User: How does a binder grip a largely helical surface where greasy side chains lie among charged ones? My target is the acyl carrier protein of Owenweeksia hongkongensis.

Target: MSPAEVSEELLKFIQENLVDASLELTSKTDLHNVAGIDSMAMVEIILFIERKFGVSFSDDELNPKIFISVEVLSEAVLTHD

Starting nanobody: QVKLEESGGGLVQAGGSLRLSCAASGRSISSSNVGWFRQTPGKERELVAAIFSDGSVTHYADSVKGRFTISRDNAKSTVYLQMNSLKPEDTAVYYCAAFSGSPYGYYWGPGTQVTVSS

Backbone model:
Amino acid sequence: MSPAEVSEELLKFIQENLVDASLELTSKTDLHNVAGIDSMAMVEIILFIERKFGVSFSDDELNPKIFISVEVLSEAVLTHD
Amino acid sequence: QVKLEESGGGLVQAGGSLRLSCAASGRSISSSNVGWFRQTPGKERELVAAIFSDGSVTHYADSVKGRFTISRDNAKSTVYLQMNSLKPEDTAVYYCAAFSGSPYGYYWGPGTQVTVSS
């Protein structure tokens, strides 16, 4: 899967479930400061990633920097070993 | 209205086991993801384990992986946390939370104390 394909799935999930419908989410949108994604919403995202992509992150991998934007998060999913 | 209540906490020796329950009343939580969190005084709540609404996927904090197991029984609107090989550092108030939908949010229980003596 490409970063764009993973990014599209994450954008859809977050847009539909975790943010106000009036917010237009892009892959570069600041998830915390603009989209309002908090630590609880990140649990929802983690569960979605595990279900959709079969990737399970450790606490060390769940760095605040990977939750900066969907673009960064998507790259972390694809490079997960 | 959903009401969550944790049970099964208490005092246990290191190496021991406890099983926590999070029971929902009012409305079913079968469509909700559920998480167990814990908190020590002066610190923020931390995620311990989470489970997808149909039970298909689980996630664990590194500190409990291999020792704790989250599960759910949707017919009883109940989520469990089996805690094995307990350590003094597991001592905390344990809370369950259920996702409330869009806009997202959580219903919280009042918490149950777990104390692990050395």

Expert: It has to cover the hydrophobic patch, including target Met40, Val43 and Leu47, while offering polar partners to target Asp38, Glu44 and Arg51. All structures and binding effects here are computed, not measured. Numbering is sequential along each chain, without an antibody scheme.

User: Is T58V with F99V and Y106P neutral for binding?

Expert: No, it is predicted to be very detrimental. In the starting binder, Phe99 rests against target Leu18 and Glu44, Tyr106 hydrogen-bonds to Glu44 and the Met40 backbone, and Thr58 only grazes Glu50. The mutant has no reliable pose. Losing two CDR3 aromatics is a plausible cause, though the mutations cannot be separated.

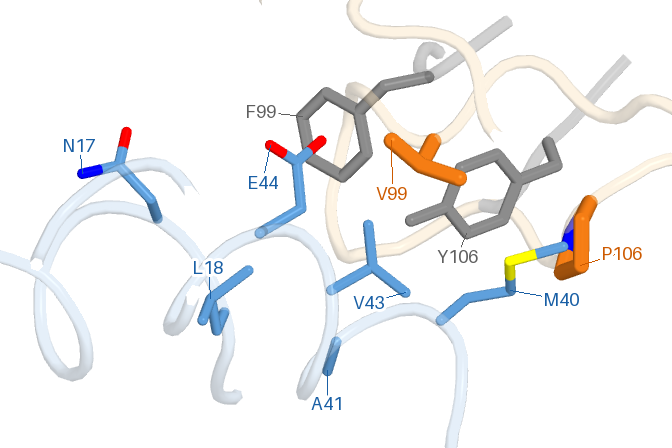
F99V and Y106P near target Leu18, Met40 and Glu44, with old side chains gray, new ones orange and target residues blue. Dashes in these pictures mark polar contacts in a single prediction; the discussion ignores those that don't recur across predictions.

User: Is Y104F harmful or helpful?

Expert: Neither, the prediction suggests. Binder Tyr104 touches target Leu18 and Ala41 and hydrogen-bonds to Asp38. Phenylalanine, lacking the hydroxyl, keeps no consistent contact, so those interactions seem dispensable here. Tyrosine stays.

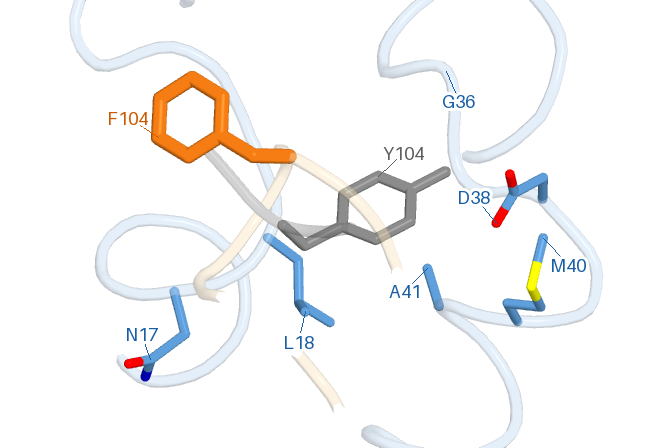
Y104F near target Leu18, Asp38 and Ala41.

User: F52W: good idea or bad idea?

Expert: Good idea, predicted affinity rises. In CDR2, Phe52 leans only on target Arg51, whereas tryptophan also reaches Leu47 and Phe48, probably burying more hydrophobic surface. Binder Phe99 meanwhile trades target Leu18 for Val43. This mutant becomes the baseline.

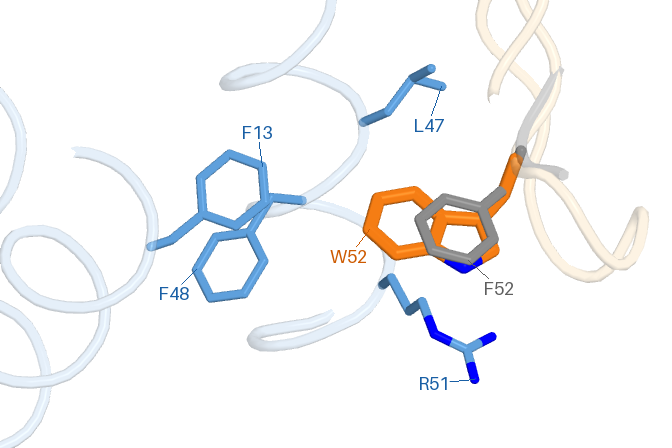
F52W near target Leu47, Phe48 and Arg51.

User: Claim: N33H binds better than the baseline. Agree or disagree?

Expert: Disagree; it is predicted to bind worse. Asn33 in CDR1 hydrogen-bonds to target Glu44 and touches Leu47. Histidine presses against both but loses the hydrogen bond, which packing apparently cannot replace.

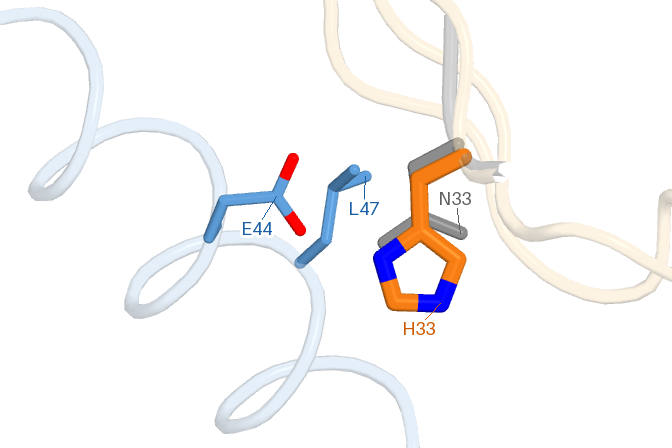
N33H near target Glu44 and Leu47.

User: Is T58Y with G101E and Y106N a neutral change?

Expert: No, predicted binding falls sharply. Binder Tyr106 covers target Met40 in the baseline, while Thr58 and Gly101 only skim the surface. No dependable pose emerges for the mutant. Uncovering Met40 or adding a carboxylate near an acidic face could each contribute.

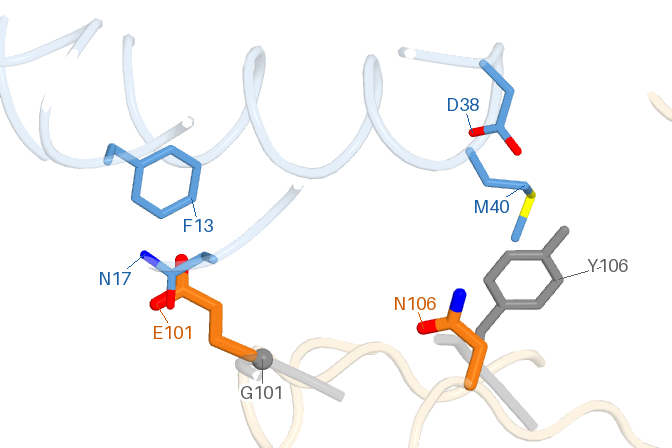
Y106N and G101E laid onto the baseline pose, near target Asn17, Asp38 and Met40.

User: Does A50L help or harm?

Expert: It harms greatly, by the prediction. Binder Ala50 sits against target Leu47, and with leucine the nanobody cannot be placed confidently. There is probably room for a methyl group and little more.

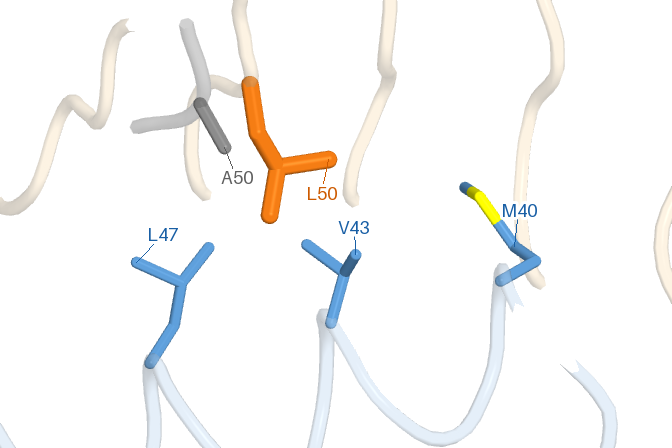
A50L near target Met40, Val43 and Leu47.

User: N33R: good or bad for binding?

Expert: Bad; modelled binding drops steeply. Binder Asn33 fits against target Glu44 and Leu47, but arginine yields no convincing complex. Its charge complements glutamate, so its length is the likelier problem.

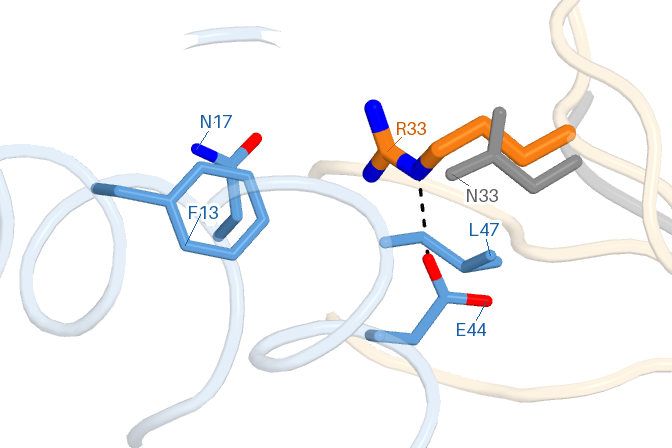
N33R near target Glu44 and Leu47.

User: Claim: S102T beats the baseline. Agree?

Expert: Disagree; predicted binding is about equal. Binder Ser102 brushes target Glu16, and threonine hydrogen-bonds to that residue's backbone. A peripheral bond may merely replace one with water. Serine stays.

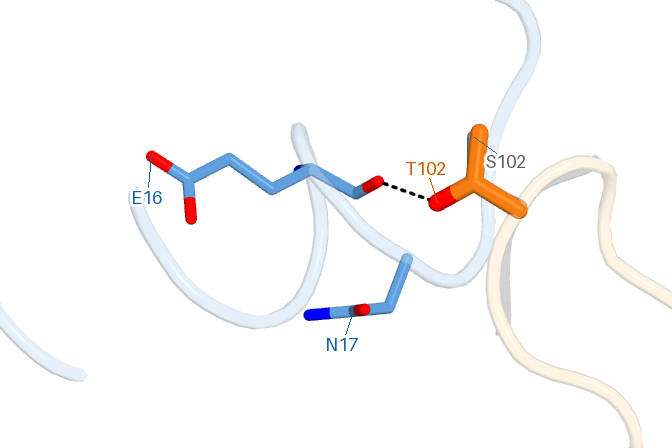
S102T near target Glu16 and Asn17.

User: Is A97M with S100D and G101H neutral?

Expert: No, it is predicted to be beneficial. In CDR3, Met97 settles against target Met40, which alanine hardly reaches. Where Gly101 only grazes target Asn17, histidine packs against and hydrogen-bonds to both Asn17 and Glu44. Binder position 100 has no lasting contact either way, and Trp52 gains target Phe13. Fuller packing and new polar partners may both help, but no mutation earns the credit alone. All three join the baseline.

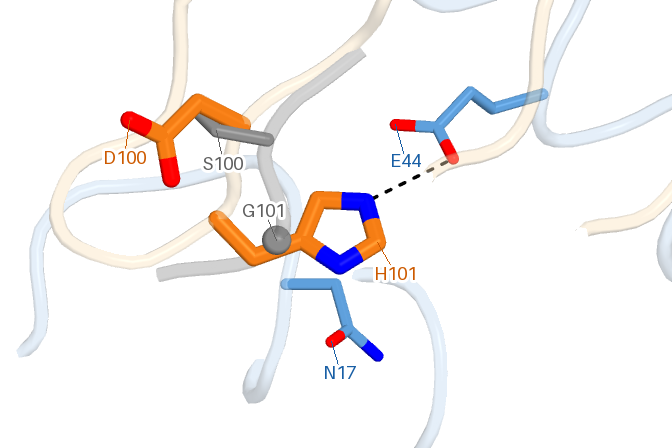
G101H and S100D with target Asn17 and Glu44.

User: Is V57F with F99H and H101Y harmful or helpful?

Expert: Very harmful, the prediction indicates. In the baseline binder, Val57 lies against target Glu50 and Arg51, Phe99 covers Met40, Val43 and Glu44, and His101 links Asn17 and Glu44. The mutant has no trustworthy pose, so crowding and lost hydrogen bonds remain guesses.

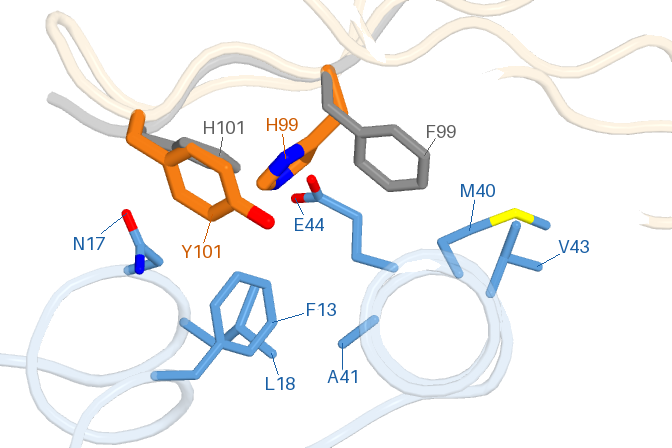
H101Y and F99H laid onto the baseline pose, near target Asn17, Met40 and Glu44.

User: N33D: good idea or bad?

Expert: Bad idea; expected affinity plunges. Aspartate matches asparagine's size but replaces the hydrogen bond to target Glu44 with a close like charge, suggesting repulsion. Contact with target Leu47 also goes, as does binder Asp54's salt bridge to Arg51 and some CDR3 packing.

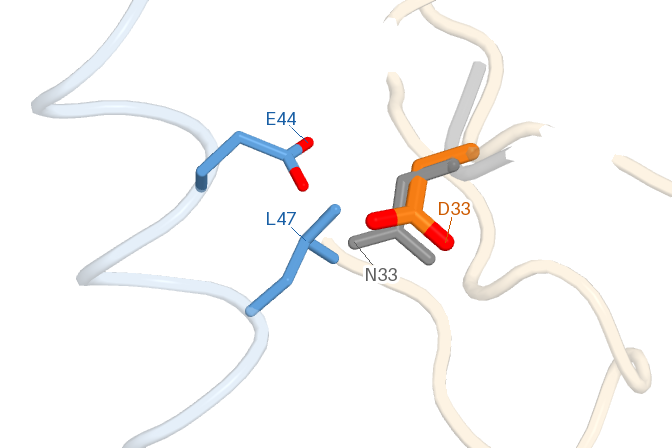
N33D near target Glu44 and Leu47.

User: Claim: V57A with F99Y and Y104M improves on the baseline. Agree?

Expert: Disagree; computed binding is weaker. Binder Ala57 keeps valine's partners, but Tyr99 exchanges target Met40 and Val43 for Leu18. Binder Met104 touches target Leu18 and Val19 without tyrosine's hydrogen bonds to Asp38 and the Ala41 backbone. Either loss could matter, as could binder His101 no longer packing against Glu44.

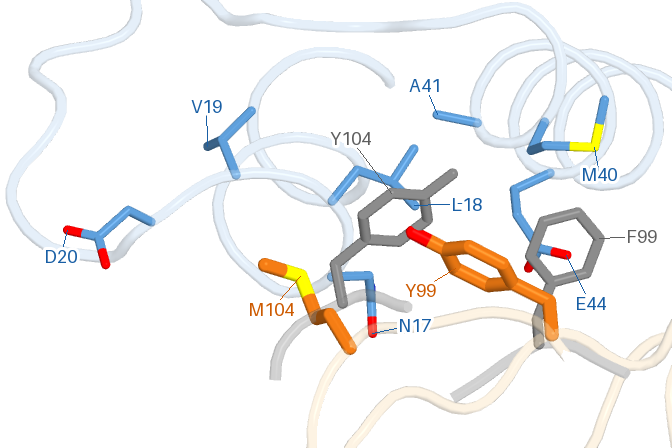
Y104M and F99Y near target Leu18, Val19 and Glu44.

User: Is N33K with D54E and Y106F neutral?

Expert: No, it is predicted to be strongly detrimental, with no credible pose. Three polar links are altered together: binder Asn33 to target Glu44, Asp54 to Arg51, and Tyr106 to Asp38. Lysine may fit as poorly as arginine seems to, but its effect is not isolated.

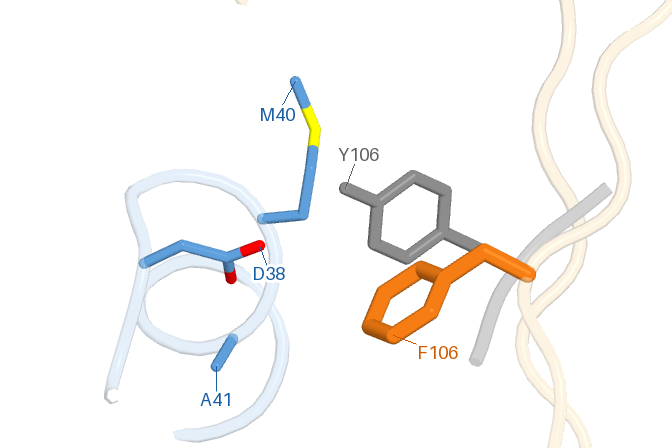
Y106F laid onto the baseline pose, near target Asp38 and Met40.

User: Does W52S with Y104F and Y106L help or harm?

Expert: It harms predicted binding severely. Serine cannot match binder Trp52's broad hydrophobic reach, and both tyrosine hydroxyls that bond to target Asp38 disappear. These combined losses may explain why the binding mode becomes uncertain.

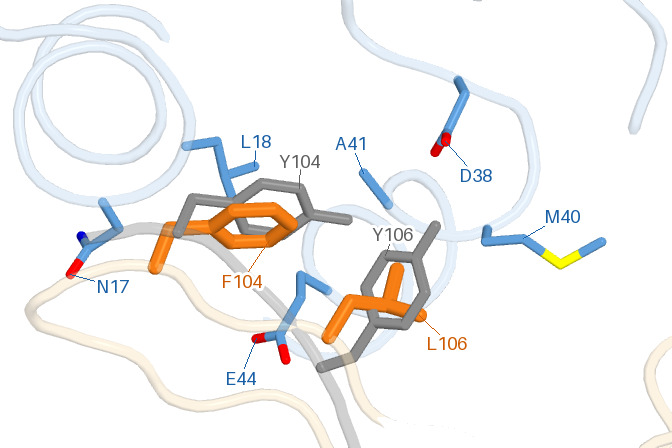
Y104F and Y106L near target Leu18, Asp38 and Met40.

User: W52M alone: good idea or bad?

Expert: Bad idea; predicted binding drops. Methionine keeps target Leu47 and Arg51 but misses Phe13 and Phe48, and binder His101 lets go of Asn17. A flexible chain seems a poor substitute for a broad, flat ring.

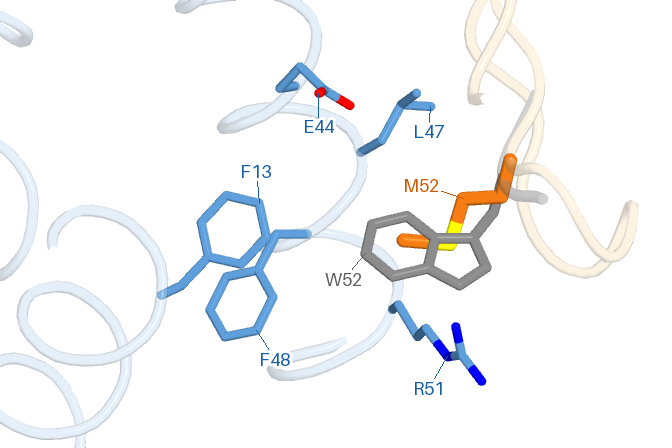
W52M near target Phe13, Leu47, Phe48 and Arg51.

User: Claim: W52L with V57S and F99R is a better binder. Agree or disagree?

Expert: Disagree; it is predicted to bind far worse. Binder Arg99 forms salt bridges with target Asp38 and Glu44 but leaves Met40 and Val43. Binder Leu52 retains only target Leu47, and Ser57 makes just glancing contact. The pose shifts, pairing binder Lys65 with target Asp59 and pulling Ala50 off Leu47. The new charge pairs apparently fail to repay the lost packing.

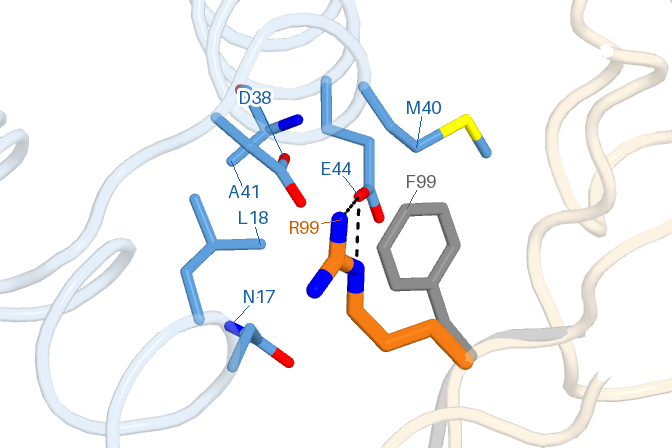
F99R near target Asp38 and Glu44, with the baseline binder laid onto the new pose.

User: Which design comes out best overall?

Expert: The one carrying F52W, A97M, S100D and G101H. It is predicted to bind far better than the start, with a confidently modelled interface.

Final nanobody: QVKLEESGGGLVQAGGSLRLSCAASGRSISSSNVGWFRQTPGKERELVAAIWSDGSVTHYADSVKGRFTISRDNAKSTVYLQMNSLKPEDTAVYYCMAFDHSPYGYYWGPGTQVTVSS

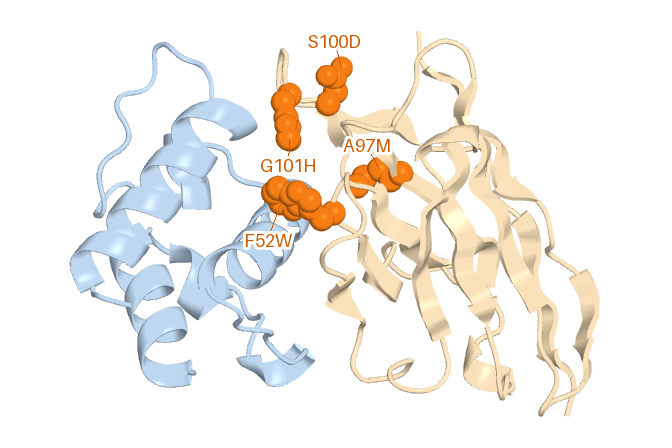
The final complex, target pale blue and binder pale orange, with side chains that differ from the start as orange spheres.

User: What does this target want from a binder?

Expert: The predictions favor broad hydrophobic cover with compact hydrogen-bonding partners. Single mutations give the clearest evidence: the binder does best with tryptophan at 52 against target Phe13, Leu47, Phe48 and Arg51, small alanine at 50 against Leu47, and neutral asparagine at 33 for Glu44.

Combined mutations more tentatively support binder Met97 and Phe99 over target Met40, His101 between Asn17 and Glu44, and Tyr106 beside Met40 and Asp38. Binder Asp54 and Val57 meet target Arg51, though neither is tested alone. Positions 102 and 104 each tolerate a conservative change in earlier baselines.

The predictions disfavor bulk at 50, charge or bulk at 33, smaller side chains at 52, and giving up aromatic packing for salt bridges.